# Side-chain swaps in a minibinder for the uS3 KH domain

How does a small helical protein cover a nonpolar surface that is bordered by charges? Burying hydrocarbon is favorable, but drawing a charged group out of water is costly unless it finds a partner. Our site poses this problem on the KH type-2 domain of small ribosomal subunit protein uS3 from Dehalococcoides mccartyi.

Target: LRKAISKKYVDAAISQVDIERQSNKVTVSVRTARPGIVIGRGGQRVDEMRHFLEDLIGKKVQLNIVEIS

Starting minibinder, 93 residues in three helices: NGERLEKVLLNQAFKIYVSLEIMLEKSKKERKKILKSAREKVEETKKELEEIKKEEAKTEEEKEEYDRRIKLFDRLMKKLIKEFEKEAEALDN

Computed backbone of the complex, before any changes:
Amino acid sequence: LRKAISKKYVDAAISQVDIERQSNKVTVSVRTARPGIVIGRGGQRVDEMRHFLEDLIGKKVQLNIVEIS
Amino acid sequence: NGERLEKVLLNQAFKIYVSLEIMLEKSKKERKKILKSAREKVEETKKELEEIKKEEAKTEEEKEEYDRRIKLFDRLMKKLIKEFEKEAEALDN
Repeated sequence: LRKAISKKYVDAAISQVDIERQSNKVTVSVRTARPGIVIGRGGQRVDEMRHFLEDLIGKKVQLNIVEIS
Repeated sequence: NGERLEKVLLNQAFKIYVSLEIMLEKSKKERKKILKSAREKVEETKKELEEIKKEEAKTEEEKEEYDRRIKLFDRLMKKLIKEFEKEAEALDN
């Protein structure tokens, strides 16, 4: 097991990314042990990420950040 | 209908974005490694997306739509990485 410096796990702050499609929007649910990194200060980073993803797919994106223990 | 391609686009773009956010908290040496890894991941993802296109796009219209999304992914991710690289350089000063 590569624990302390495994870059596969930087990244392992993010355990799962689940995508659900609805008529004209996409819900992206992120399960993470470290929601603070994903959300950023004051939620500014998560909002920037949402807009980025909307540009990428051309649809509205809803982000749900779910903390896992 | 492009669902599989869309899942890969969103999943990989999100993971790369978060890794770049984490990069800003790292040392200069570690930032260089993460930037390199992010660029490599963009190229790997493009290859995966091209394979999905080959498997799923049947009409010329579908191929064109897949190509459009792959090109957009490439352009947006490279722009994102460059913006984070500039932000990281500002921290080094």

Every structure and change in binding described here is predicted rather than measured. Each trial makes one or two swaps in the best binder so far, called the template.

## L to V at position 24, L to M at position 80

With V24 and M80, the binder is predicted to associate about as readily as the template, which stays. In helix 1, V24 loses a glancing contact with target R45. In helix 3, L80 rests against target F52, whereas M80 only grazes target M49. Neither original contact appears essential.

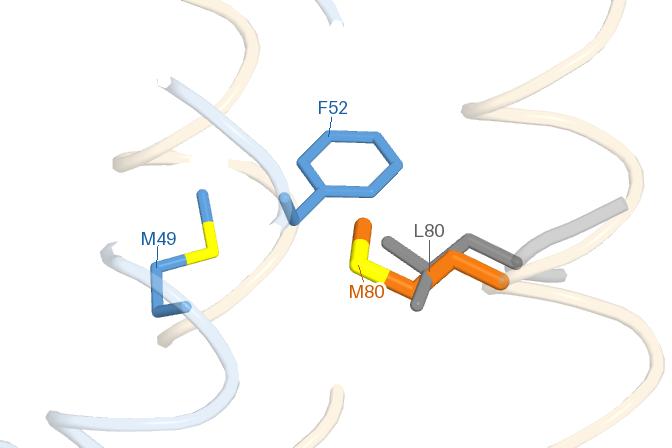
L to M at position 80, with the old side chain gray, the new one orange, and target M49 and F52 blue. Each close-up shows one of several predicted models, with close polar atoms joined by dashes; only those that persist from model to model count as bonds in the text.

## L to W at position 10

According to the model, W10 likely diminishes binding, and it is dropped. Binder L10, in helix 1, nestles among target I19, L53 and I57. The variant cannot be placed with confidence, so its contacts are unknown, but an indole ring is plausibly too bulky for this aliphatic cluster.

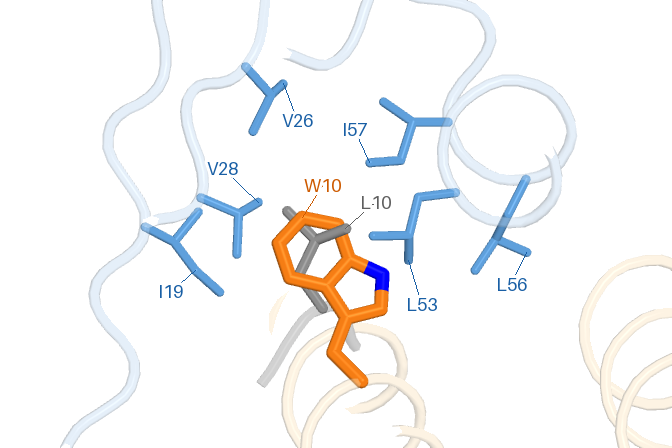
L to W at position 10, with target I19, L53 and I57.

## E to A at position 30

Bearing A30, the binder is expected to hold the target with much the same strength. The swap removes a salt bridge from helix 2 to target K7, an ion pair that may barely repay the cost of displacing water. The template keeps E30.

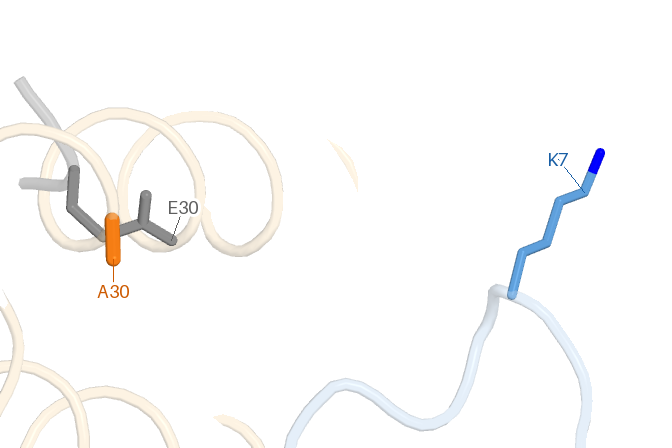
E to A at position 30, with target K7.

## E to H at position 21

The H21 variant's predicted affinity is maintained, and the template stands. Binder E21, in helix 1, both lies against target R45 and pairs with its charge. Histidine keeps only the packing, which suggests that this salt bridge contributes little overall.

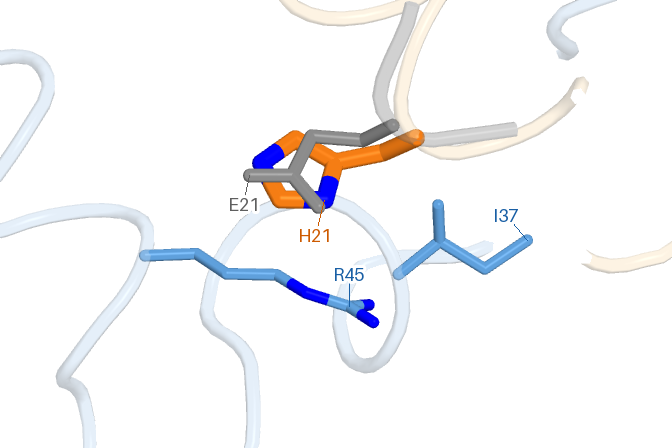
E to H at position 21, with target I37 and R45.

## G to R at position 2, E to L at position 30

Together, R2 and L30 push computed binding in neither direction, and neither is kept. Binder position 2, in a loop, skims target R21 before and after. L30 exchanges the bridge to target K7 for a faint touch on target S6, while binder R69 gains contact with target I57. Again the bridge seems dispensable.

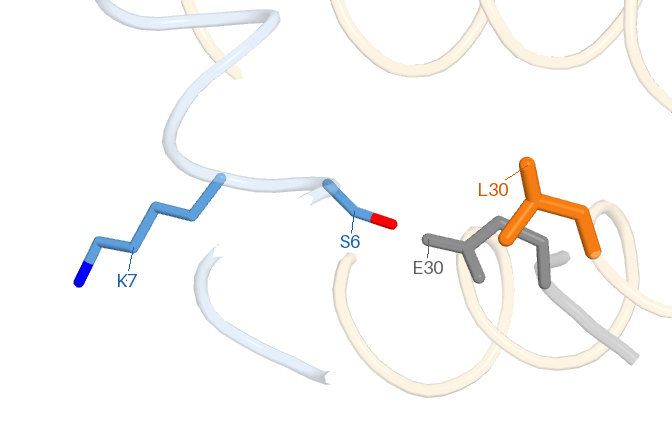
E to L at position 30, with target S6 and K7.

## E to R at position 6, L to K at position 72

Computed against the template, R6 with K72 leaves binding level, so the pair is set aside. Binder E6, in helix 1, bridges to target R21 and K59, whereas R6 brings a like charge near R21. In helix 3, K72 preserves contact with target L56 and adds a hydrogen bond to the backbone of target D55. Binder K15, Y17 and V18 also gain packing, so gains may offset losses.

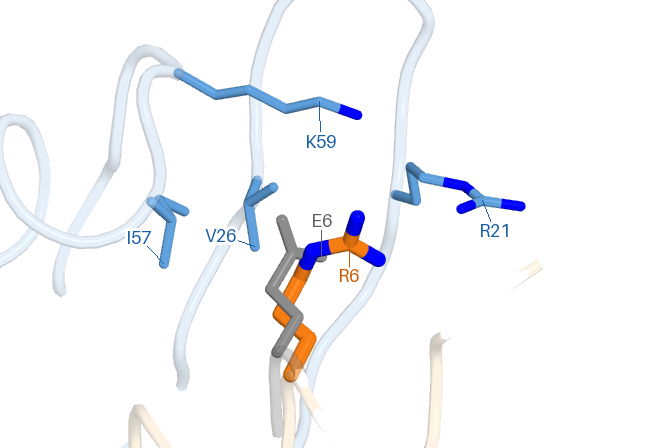
E to R at position 6, with target R21 and K59.

## L to W at position 10, R to Y at position 69

The variant with W10 and Y69 is predicted to associate less readily than the template and is discarded. Replacing R69 in helix 3 removes a positive charge near target K59, but replacing L10 again disturbs the residue seated among target I19, L53 and I57. No reliable bound arrangement emerges. Tryptophan is the likely cause, since it has this effect alone.

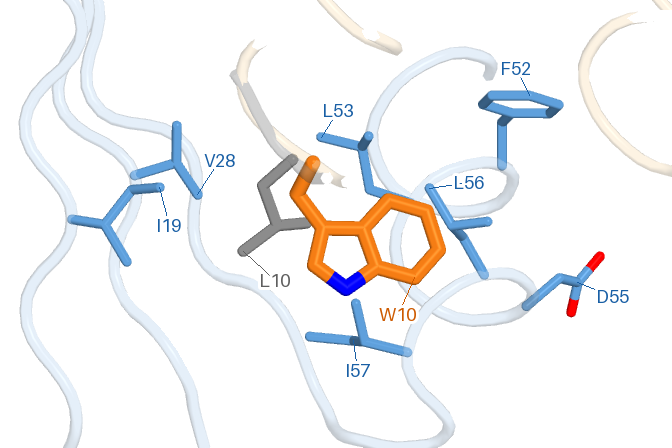
L to W at position 10, with the variant laid onto the earlier design's pose beside target I19, L53 and I57.

## E to I at position 21

The model indicates that I21 likely enhances binding by a large margin, and this variant becomes the template. Isoleucine gives up glutamate's salt bridge to target R45 but still lies against that residue and also reaches target I37. A branched hydrocarbon probably suits both I37 and the nonpolar stem of arginine. New packing also appears between binder E6, Y17 and V18 and target K59, F52 and M49, respectively.

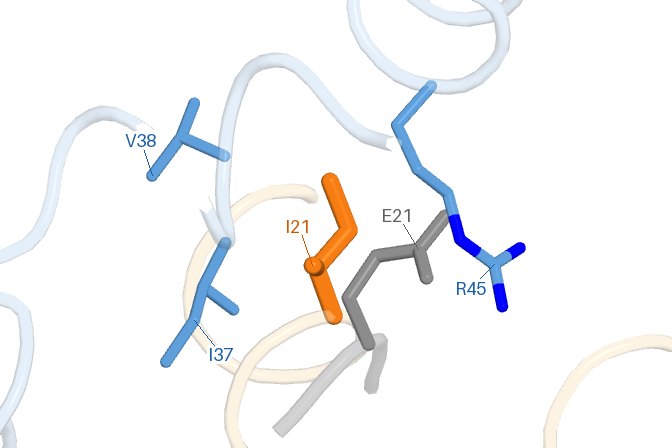
E to I at position 21, with target I37, V38 and R45.

## E to D at position 87

Carrying D87, the binder is expected to bind less strongly, so E87 stays. That glutamate forms a salt bridge from helix 3 to target R45, while aspartate makes no lasting contact. The charge is the same, but a side chain one methylene shorter apparently cannot deliver it.

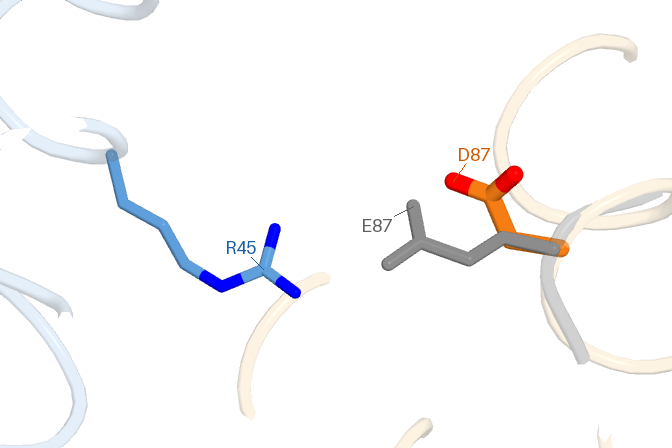
E to D at position 87, with target R45.

## Y to K at position 17, R to K at position 69

With K17 and K69, modelled affinity holds steady, and the template is unchanged. In helix 1, K17 meets target M49 and F52 as tyrosine does, presumably through its methylene chain. K69 loses a marginal contact with target I57. Elsewhere in the binder, L9 and F14 gain packing while E6, V18 and I21 lose some.

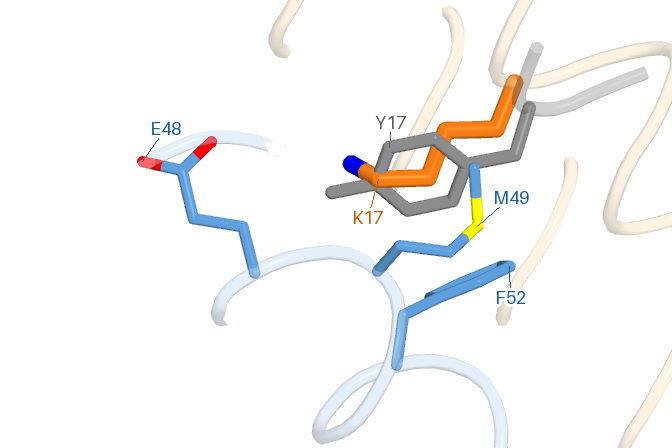
Y to K at position 17, with target E48, M49 and F52.

## E to P at position 6, E to D at position 25

In combination, P6 and D25 push predicted binding downward, and both are dropped. P6 forfeits the bridges to target R21 and K59, and proline may also distort helix 1, where E3 loses contact with target R21. D25 scarcely reaches target I37, against which E25 rests. Binder L9 gains contact with target L56, evidently too little to compensate. Either swap could be responsible.

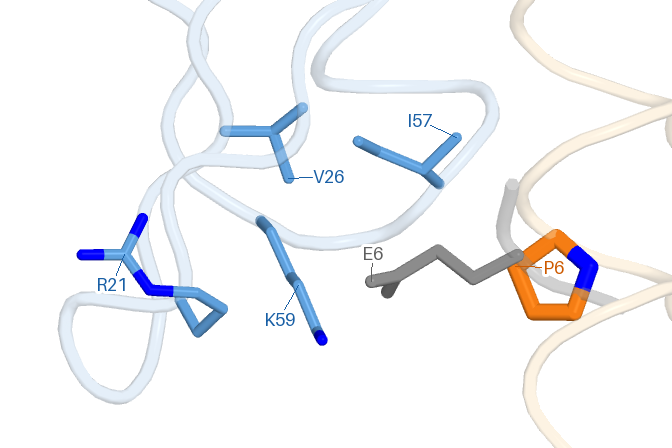
E to P at position 6, with target R21 and K59.

## N to T at position 11

The computed outcome for T11 against the template is flat, so N11 remains. Both small polar side chains only brush target V17 and I19 from helix 1, consistent with a position at the margin of the interface.

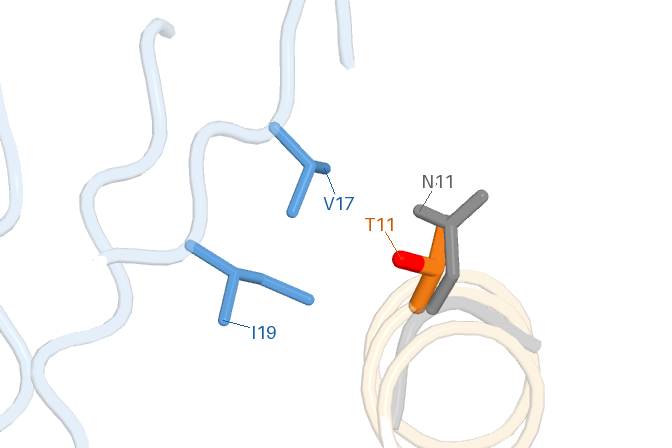
N to T at position 11, with target V17 and I19.

## K to G at position 41

The G41 variant is predicted to associate about as readily as the template and is not adopted. Neither residue engages the target steadily from helix 2. Glycine generally destabilizes helices, but no cost shows in this comparison.

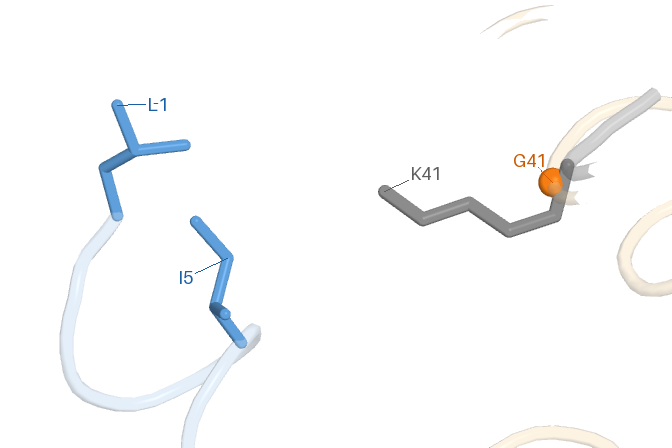
K to G at position 41, with target L1 and I5.

## Y to L at position 17

By the model's account, L17 likely weakens binding greatly, so Y17 stays. Tyrosine spans target M49 and F52, while leucine retains only M49, which binder V18 also ceases to contact. The tolerated lysine variant loses that V18 contact too, yet keeps F52. Reach therefore seems more important here than hydrophobicity alone.

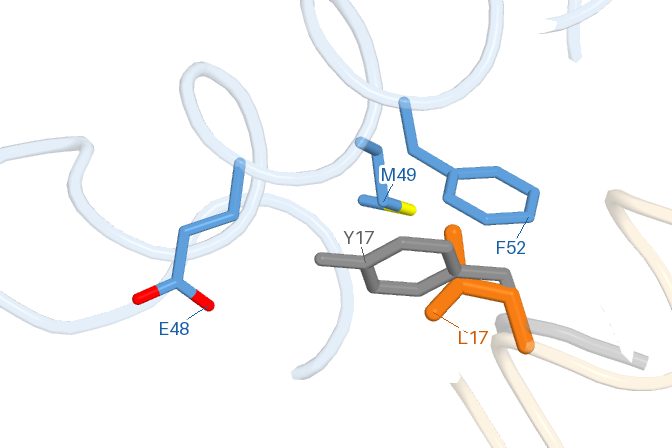
Y to L at position 17, with target E48, M49 and F52.

## E to W at position 87

Bearing W87, the binder is predicted to bind less strongly, and the swap is rejected. The salt bridge to target R45 gives way to a glancing touch. Although aromatic rings can stack against arginine, this one appears poorly placed to do so.

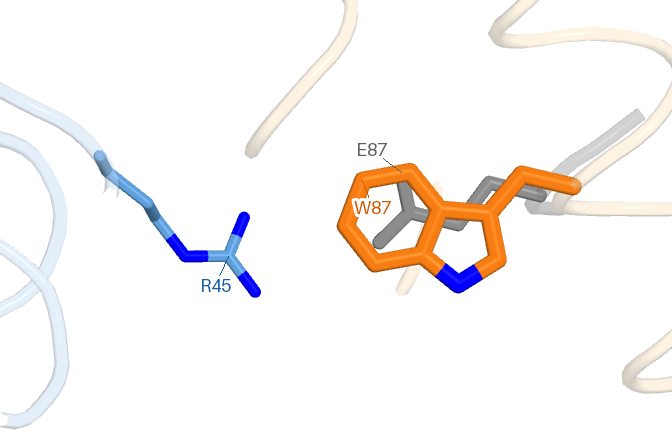
E to W at position 87, with target R45.

## I to T at position 21

The T21 variant's computed affinity falls sharply, so I21 is retained. Threonine keeps contact with target I37 and adds V38 but loses R45. Binder Y17 leaves target F52 to lie against R45 and hydrogen-bond to the target backbone at V38 and V46. Binder V18 and L76 lose target M49 and D55, respectively. The smaller, more polar residue seems to permit a rearrangement whose hydrogen bonds do not repay the lost packing.

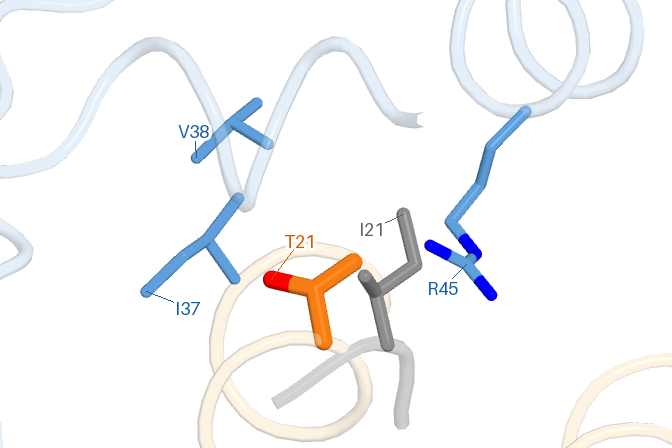
I to T at position 21, with target I37, V38 and R45.

## K to N at position 7, E to Y at position 87

Together, N7 and Y87 leave predicted binding essentially where it is, and the template stands. Y87 loses the bridge to target R45. In helix 1, however, N7 settles against target I19, which binder K7 only grazes, and both N7 and the backbone of binder E3 hydrogen-bond to target R21. These gains may mask a cost at position 87, though neither swap is tested alone.

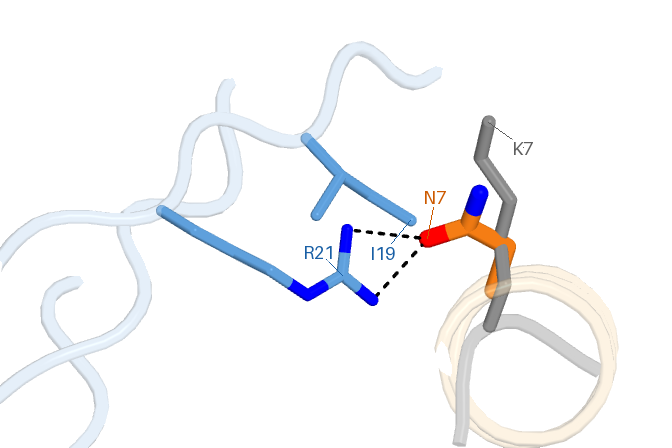
K to N at position 7, with target I19 and R21.

## F to V at position 14, L to R at position 72

Computed against the template, V14 with R72 improves binding, and both are carried forward. In helix 1, V14 retains phenylalanine's contacts with target V17 and V30 but exchanges M49 and L63 for L53. R72 trades packing against target L56 for a hydrogen bond to the backbone of target D55. Valine may fit more easily, or arginine may supply a useful polar anchor. K72 makes a similar bond in a pair with no net gain, and neither swap can be credited separately.

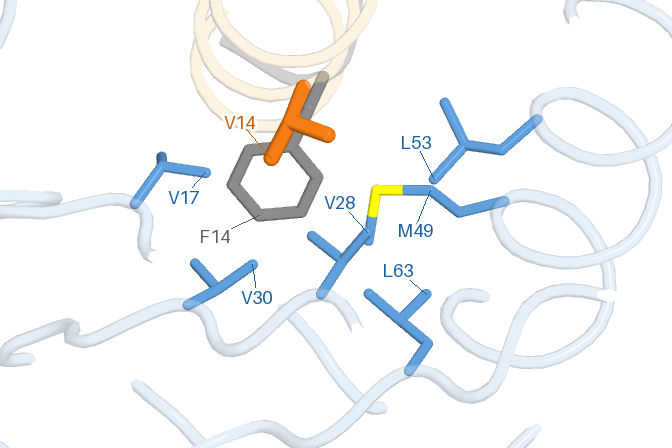
F to V at position 14, with target V17, V30, M49, L53 and L63.

## A to Y at position 13, Y to L at position 17

With Y13 and L17, the binder is predicted to associate far less readily than the template, and neither is kept. In helix 1, A13 hardly reaches target L53 and L56, whereas Y13 presses against both and against target F52. However, binder L17 and M77 lose F52, and binder V18 loses target M49. The result echoes L17 alone, suggesting that a ring at position 13 cannot stand in for Y17.

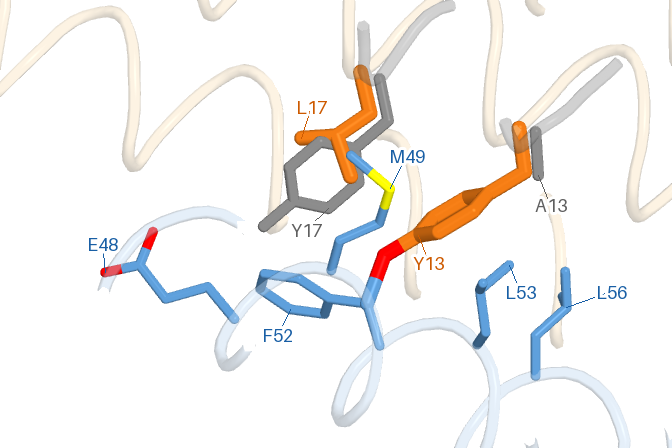
A to Y at position 13 and Y to L at position 17, with target M49, F52, L53 and L56.

## The resulting design

The best design combines E to I at position 21, F to V at position 14 and L to R at position 72. Its predicted binding is far better than that of the start, and its interface is modelled with confidence.

Final sequence: NGERLEKVLLNQAVKIYVSLIIMLEKSKKERKKILKSAREKVEETKKELEEIKKEEAKTEEEKEEYDRRIKRFDRLMKKLIKEFEKEAEALDN

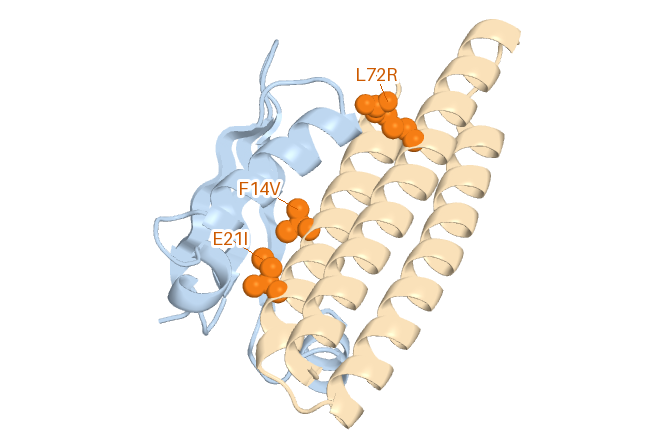
The whole final complex, with the target pale blue, the binder pale orange and side chains that differ from the start as orange spheres.

## What this target wants from a binder

The predictions favor a largely nonpolar face on helix 1, with side chains of carefully matched size. Binder L10 fits among target I19, L53 and I57, and V14, favored in company with R72, meets target V17, V30 and L53. Position 17 needs enough length to span target M49 and F52. The clearest single gain comes from isoleucine at position 21, against target I37 and R45. From helix 3, binder F73, L76, M77 and L80 together cover target F52 and L56.

Around this core, the predictions favor keeping glutamate at position 87 for target R45 and, less certainly, at position 6 for target R21 and K59, with R72 bonding to the backbone of target D55. The swaps tried at binder positions 11, 30 and 41 matter little. Those to avoid, by prediction, are tryptophan at 10, leucine at 17, threonine at 21, aspartate or tryptophan at 87, and proline at 6 combined with aspartate at 25.